# Design review: an antibody Fv against a DUF3303 domain-containing protein

The site on this DUF3303 domain-containing protein is a mostly helical surface where aromatic rings, leucines and methionines lie beside glutamates. A binder has to cover the nonpolar side chains without stranding the nearby charges away from water. All structures and outcomes here are computed predictions, untested by experiment.

Target sequence: MSLMDALFYWLQMKWVSSAHPDDEAARETLLFFAQILSEDHGLTSFEVSSMDAGKVHVTYLKFDGSSRTVWFDREAVEQLNREMFGSPDNGNDDSDEAEEEETV

Starting Fv: VH: QVQLVQSGAEVKKPGASVKVSCKASGYHILLGIINWMRQAPGQGLEWMGWISSIPLEIKYADKFQGRVTFTLDTSISTAYMELSRLRSDDTAVYYCARLLNLQRSLEYWGQGTLVTVSS VL: DVVMTQSPLSLPVTLGQPASISCRSSQSLVNKNGVNYLHWYLQKPGQSPQLLIYKASNRASGVPDRFSGSGSGTDFTLKISRVEAEDVGVYYCMQSINDTYTFGQGTKLEIK

In silico complex, binder last:
Amino acid sequence: MSLMDALFYWLQMKWVSSAHPDDEAARETLLFFAQILSEDHGLTSFEVSSMDAGKVHVTYLKFDGSSRTVWFDREAVEQLNREMFGSPDNGNDDSDEAEEEETV
Amino acid sequence: QVQLVQSGAEVKKPGASVKVSCKASGYHILLGIINWMRQAPGQGLEWMGWISSIPLEIKYADKFQGRVTFTLDTSISTAYMELSRLRSDDTAVYYCARLLNLQRSLEYWGQGTLVTVSS
Amino acid sequence: DVVMTQSPLSLPVTLGQPASISCRSSQSLVNKNGVNYLHWYLQKPGQSPQLLIYKASNRASGVPDRFSGSGSGTDFTLKISRVEAEDVGVYYCMQSINDTYTFGQGTKLEIK
């Protein structure tokens, strides 16, 4: 698994796990991708460093002390949580207010 | 309370195909890797492969490559294993199990599905 | 690929006595952080396999403390300090170091 893919899946699971703190499978899966980042890619730290409406920035530190910042499309990061736990469409009431689903 | 519930026993003739289902509950099926194993009567466990959703990936054991297909239907939380061109030595109990990603161990197993291949 | 060899294949034991099962792999099962991807399963008569030990030495939830796992690299051992009647069944080791998984042949534990 490439570094960029592992970071992306880690971010997706960070959103899912944050939105559903009691979901053990989500927490285990988050930790699994964190383990890939540390063990397979040699990252000593990785965290969301900034975020706006369109982008999520991740800063990571390698074992050799080098640091990099990369970014991901925010919609893509949040998509897994919506796919798994998206609000049921009631149909009856959507006309009164657009359902602006909160994202994590 | 993770549970994996498999479809019932099947009797098949040589040359047919069988499709075994494995319904997951207690977790979202996208969050797990489903492994398939079989056990011939009086024999040990044999790993057949796994299917993953995140990342989307399938691995087949070399012995079954070209005869086995794994699929998922996430809308009904169900994994499937289809084995084609059945032979009498495919008679076995077939198991699904969820891999615990962090531990890389098979903690949750289905009850097994007996597939009998006879003329 | 990775071949797992168990011994003995048949293990008759007197109730209350210790038992020991060996598992050897054709390749090292330890990763770069010292974690051994070797697991032990018990299949009781008429049941699905159940996880006993994961990562060589960690007991799964609900597994009694009379079960212990040890070893590293290529040589692993499952020990039962005092065999009880409920311990009857077939014991399997399984490797998960790579993307393909392999079981040992099984060790049938019986009360003699």

Numbering is sequential along each chain. Binder residues carry VH or VL, and all others belong to the target. Each round is built on and compared with the baseline, the best design so far.

## The CDR-H3 base and the CDR-L1 edge

Round 1 pairs VH R98→N in CDR-H3 with VL Y37→H in CDR-L1. The arginine only grazes A25, and the tyrosine Q35. Flag on the pair: a possible large affinity loss. The variant cannot be placed reliably on the target. Such light contacts explain little, so one or both original residues may instead support the loops' shape.

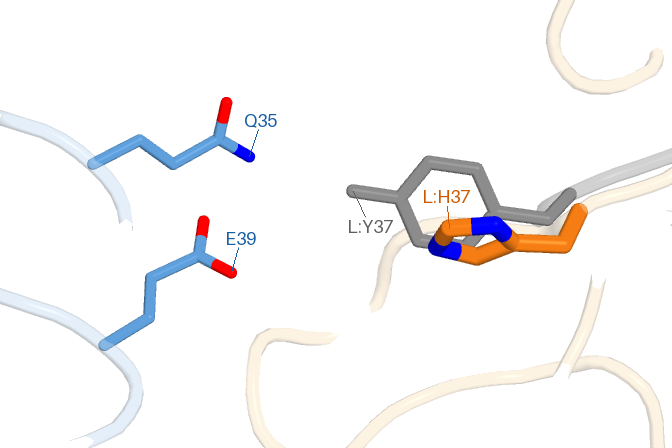
VL Y37→H, laid onto the baseline pose near Q35 and E39, with the old side chain gray, the new one orange and target residues blue. In every panel, a dashed line is a polar contact in that particular model; the text follows the consensus of the predictions, so the two can differ.

Round 2 makes VL N31→F, at a CDR-L1 position with no persistent target contact. In silico, affinity improves greatly over the baseline, and the edit is kept. The phenylalanine finds no lasting partner either, but VH L100 gains A25 and VH L102 gains F32, while VL N33 loses its hydrogen bond to E39. The effect looks indirect, perhaps through better seating of CDR-H3.

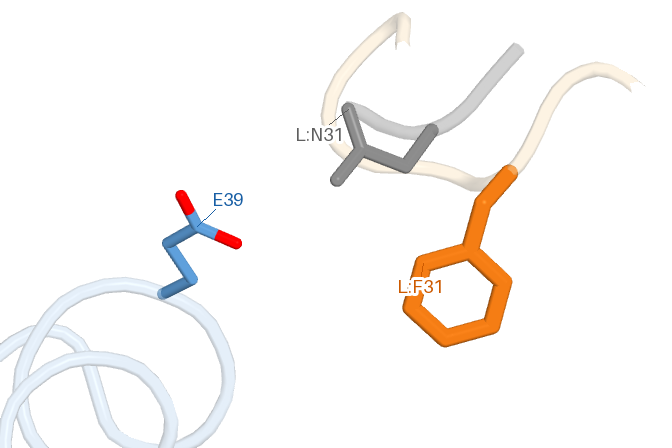
VL N31→F, shown with target E39.

## The heavy-chain loops on the helical face

Round 3 combines VH L30→M in CDR-H1 with VH L100→H in CDR-H3. The first leucine brushes L80 and M84, and the second rests against A25 and E28. The pair is worth a look, because it improves predicted binding, and both edits carry forward. The methionine lies against L80, E83 and M84, the histidine hydrogen-bonds to E28, and VH R98 gains a salt bridge to that glutamate. Longer reach and polar partners for the acid may both help, though their shares cannot be separated.

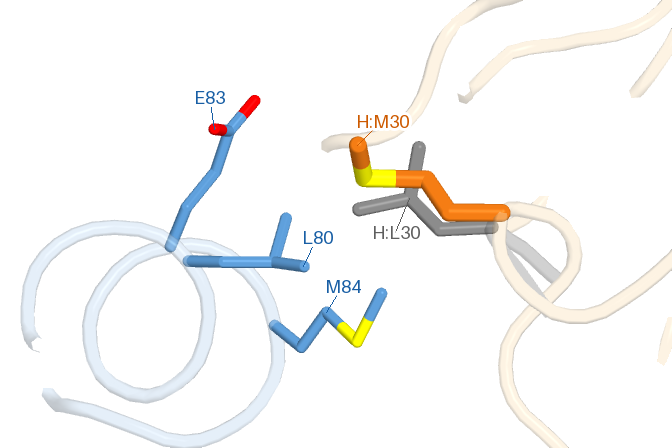
VH L30→M, shown with target L80, E83 and M84.

Round 4 makes VH P55→I in CDR-H2, where proline sits against M1 and Y9. The edit makes predicted binding much weaker and is dropped. Isoleucine keeps both contacts and adds F33, which VH I54 also regains, while VH N101 and the backbone of VH L31 hydrogen-bond to T29. These gains do not explain the loss. Proline's rigid ring may hold the loop in a useful shape.

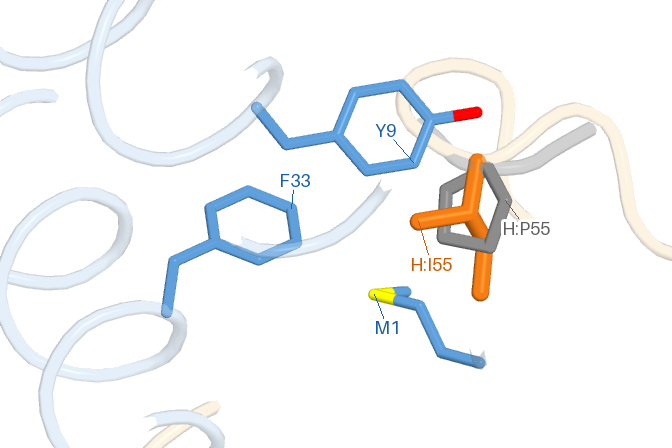
VH P55→I, shown with target M1, Y9 and F33.

Round 5 tries VH L31→Y with VH R98→H. The CDR-H1 leucine nestles among M13, A25, A26, T29 and M84, and the arginine pairs with E28. For binding, the combination is predicted to be very harmful, so the baseline stands. No dependable complex emerges. Tyrosine may overfill the leucine's pocket, and a shorter, mostly neutral histidine is unlikely to sustain the salt bridge.

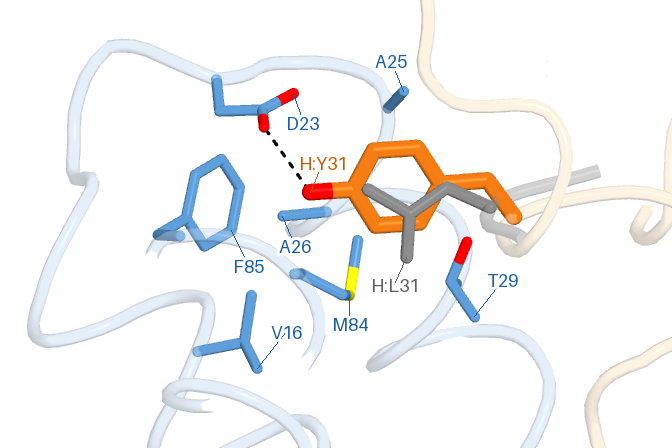
VH L31→Y, shown with target residues including A25, A26, T29 and M84.

## The light-chain rim and the CDR-H3 tip

Round 6 makes VL N98→T in CDR-L3, where asparagine has no regular contact with the target. Flag on this edit: a possible no-op for affinity. It is not kept. Threonine also stays unengaged, which probably explains the indifference.

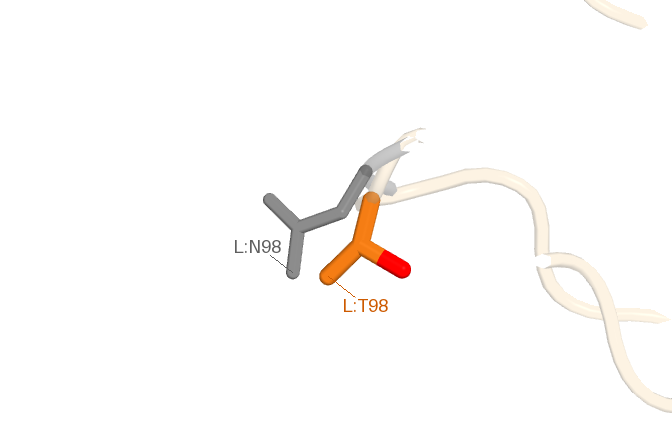
VL N98→T, with no target residue near enough to draw.

Round 7 pairs VH N101→Q with VH L102→I. Both original residues touch F32, and the leucine also meets target L31. In silico, affinity is on par with the baseline, which stays. Those contacts survive, and glutamine adds a hydrogen bond to T29. That bond may only repay the cost of taking the polar groups out of water.

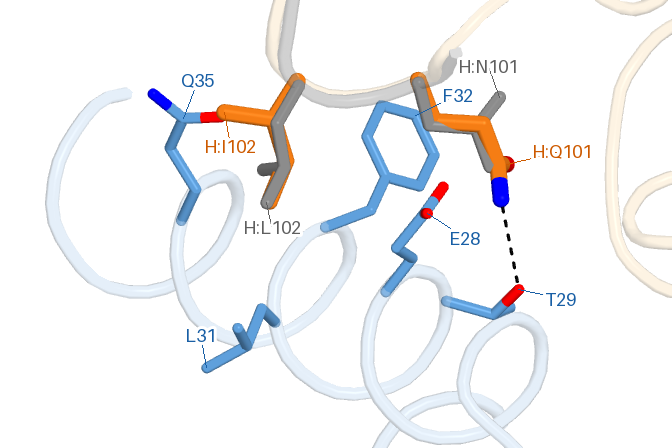
VH N101→Q and VH L102→I, shown with target E28, T29, L31, F32 and Q35.

Round 8 makes VL N33→Y, replacing an asparagine that skims Q35 and E39. The edit doesn't appreciably move predicted binding and is set aside. Tyrosine leans on E39, but a ring against a charged side chain at the rim probably offers little.

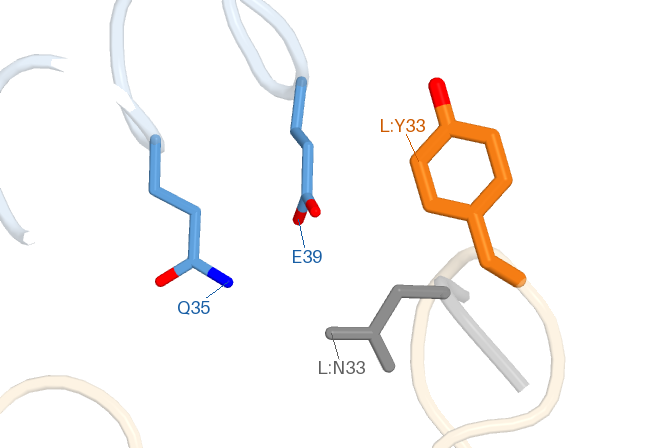
VL N33→Y, shown with target Q35 and E39.

## The nonpolar patches around target M84, F32 and Y9

Round 9 combines VH H28→V with VH L102→S. The CDR-H1 histidine contacts M84 and F85, while the leucine covers target L31 and F32. The pair makes modelled binding much weaker and is dropped. The variant's position on the target is uncertain. Both side chains shrink and serine is polar, so lost nonpolar cover at either patch could be responsible.

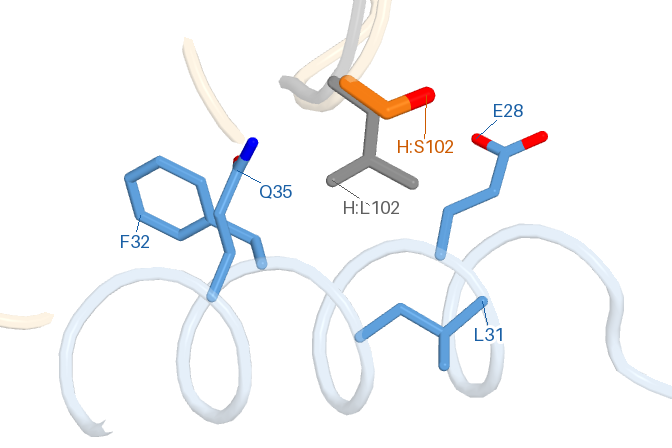
VH L102→S, laid onto the baseline pose with target E28, L31, F32 and Q35.

Round 10 tries VH L31→R with VH L102→Q, replacing the leucine in the pocket lined by M13 and M84 and the one over target L31 and F32. For binding, the pair is predicted to be severely harmful, and neither edit stays. No trustworthy arrangement is found. Burying a charge in the pocket or an amide on the nonpolar patch is likely costly.

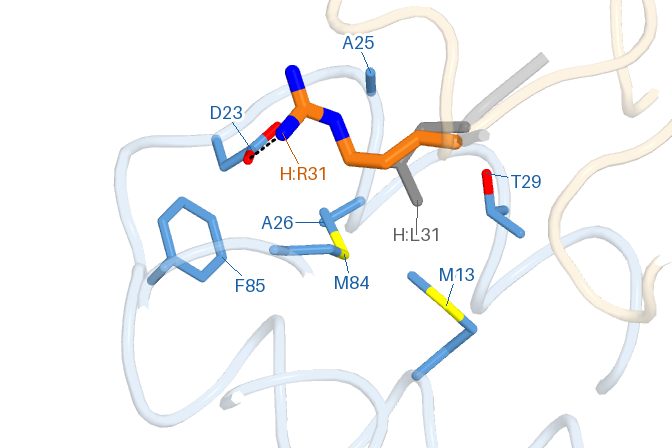
VH L31→R, shown with target residues including M13, A25, A26, T29 and M84.

Round 11 pairs VH M30→Y with VH N101→M. The original methionine spans L80, E83 and M84, and the asparagine touches F32. Flag on the pair: a possible affinity loss, so the baseline holds. Tyrosine keeps L80 and M84 but misses E83, and VH I54 loses L80. VH M101 meets E28 and F32, with a backbone hydrogen bond to E28. The lost contacts suggest that the stiff ring fits poorly, but neither edit is tested alone.

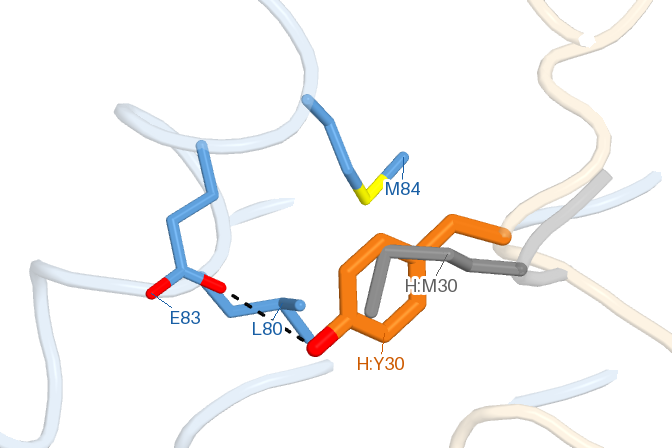
VH M30→Y, shown with target L80, E83 and M84.

Round 12 combines VH L31→N with VH R98→K, changing the pocket leucine and the arginine bridged to E28. In silico, affinity falls far below the baseline, and both edits are discarded. The model settles on no reliable binding mode. Asparagine is close to leucine in size but probably too polar here, and lysine keeps the charge without arginine's hydrogen-bonding geometry.

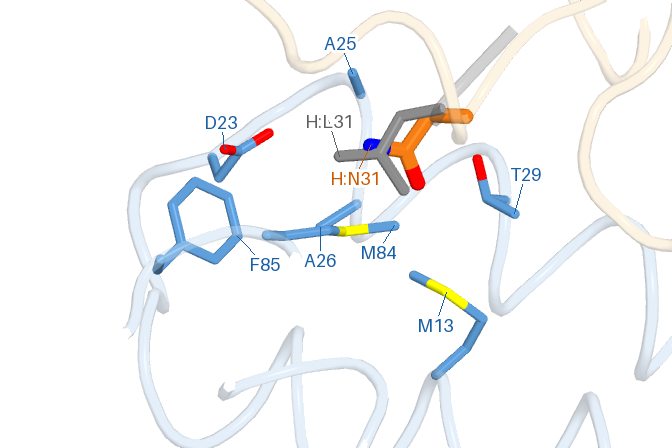
VH L31→N, laid onto the baseline pose with target residues including M13, A25, T29 and M84.

Round 13 tries VH P55→Y with VL K32→Y. The proline contacts M1 and Y9, and the lysine forms a salt bridge with D40. The pair is worth a look, because it sharply impairs predicted binding, and it is not kept. VH Y55 adds F32 and F33, but VL Y32 merely brushes E39 and VH M30 loses E83. The missing salt bridge may matter, although round 4 suggests that losing proline could suffice.

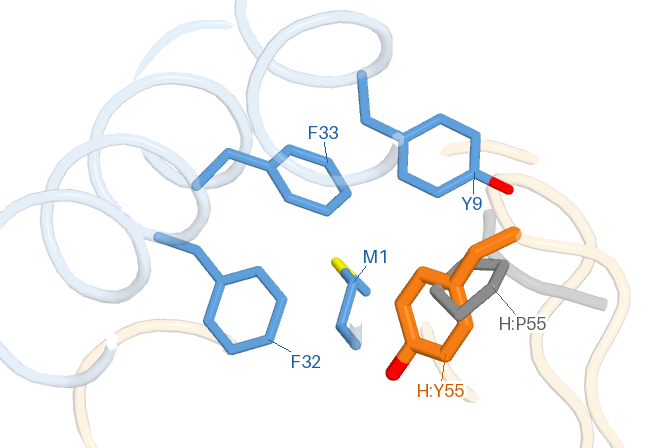
VH P55→Y, shown with target M1, Y9, F32 and F33.

Round 14 pairs VH L31→V with VH N101→H, replacing the pocket leucine and the asparagine beside F32. The edits make predicted binding far weaker and are dropped. With no credible complex to inspect, one possibility is that valine, though nonpolar, is too short to fill the pocket. The histidine may also contribute.

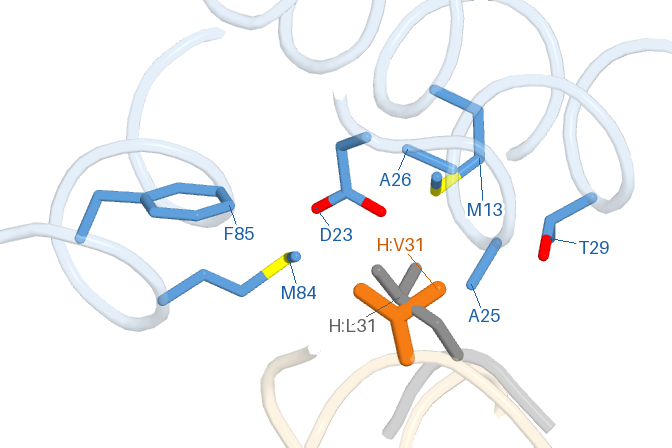
VH L31→V, shown with target residues including M13, A25, A26, T29 and M84.

Round 15 combines VH N101→L with VL F31→M. The asparagine touches F32, while the phenylalanine has no stable target contact. For binding, the pair is predicted to be beneficial, and it becomes the baseline. Leucine lies across E28, T29 and F32, with a backbone hydrogen bond to E28, and the methionine stays unengaged. VH H28 gains a hydrogen bond to the M84 backbone and VH I54 regains F33, while VL K32 loses its salt bridge. Fuller packing by leucine is a plausible cause, but an indirect VL effect remains possible.

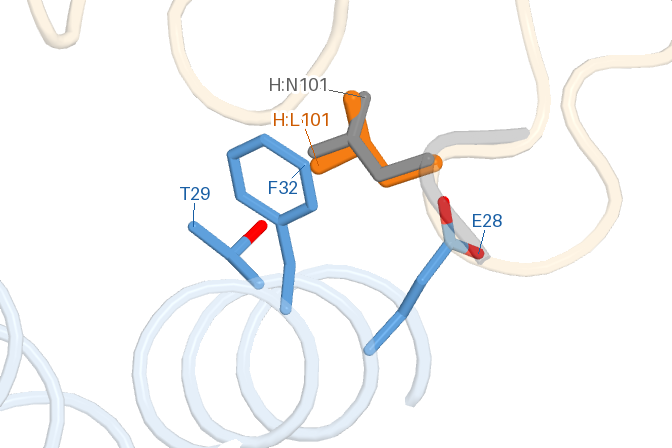
VH N101→L, shown with target E28, T29 and F32.

Round 16 makes VH M30→L and VH L101→N. The methionine now contacts E83, and the leucine covers E28, T29 and F32. Flag on the pair: a possible affinity loss, so neither is adopted. VH L30 touches E83 and M84, but VH N101 retains only F32, and VH I54 loses Y9 and F33. Thinner packing in CDR-H3 and CDR-H2 may explain the decline.

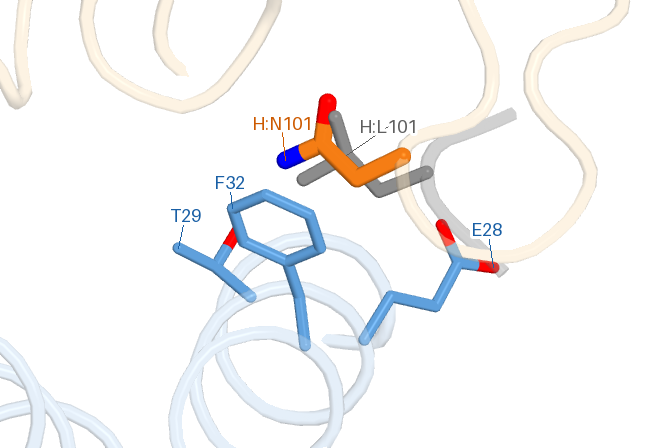
VH L101→N, shown with target E28, T29 and F32.

## The whole interface

The best design is that of round 15, with predicted binding far better than the start. It carries VH L30→M, VH L100→H, VH N101→L and VL N31→M, the last by way of phenylalanine.

Final Fv: VH: QVQLVQSGAEVKKPGASVKVSCKASGYHIMLGIINWMRQAPGQGLEWMGWISSIPLEIKYADKFQGRVTFTLDTSISTAYMELSRLRSDDTAVYYCARLHLLQRSLEYWGQGTLVTVSS VL: DVVMTQSPLSLPVTLGQPASISCRSSQSLVMKNGVNYLHWYLQKPGQSPQLLIYKASNRASGVPDRFSGSGSGTDFTLKISRVEAEDVGVYYCMQSINDTYTFGQGTKLEIK

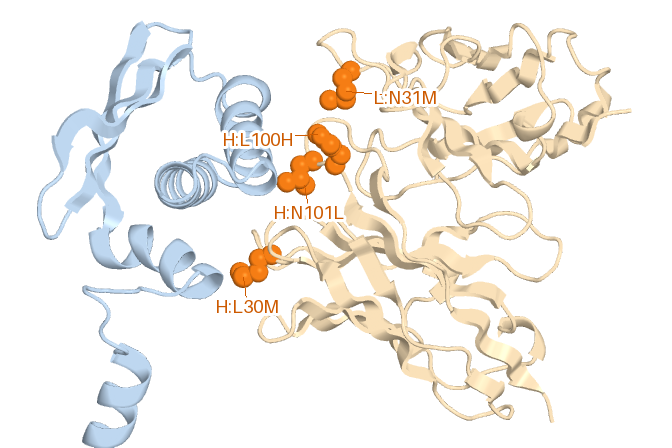
The final complex, with the target pale blue, the binder pale orange and side chains that differ from the start as orange spheres.

The predictions favor an interface carried by the heavy chain. In CDR-H1, that means VH L31 in the pocket lined by M13 and M84, VH H28 against M84 and F85, and flexible VH M30 beside E83. In CDR-H2, it means nonpolar VH I54 and rigid VH P55 by Y9. In CDR-H3, VH R98 and VH H100 give E28 charged and polar neighbors, while aliphatic side chains at VH 101 and VH 102 cover F32. The light chain seems to help indirectly, through a nonpolar residue at VL 31.

The predictions disfavor replacing VH P55, even when contacts increase. They also disfavor every variant that replaces VH L31 or VH R98 or makes VH 102 polar, although those warnings rest on paired edits.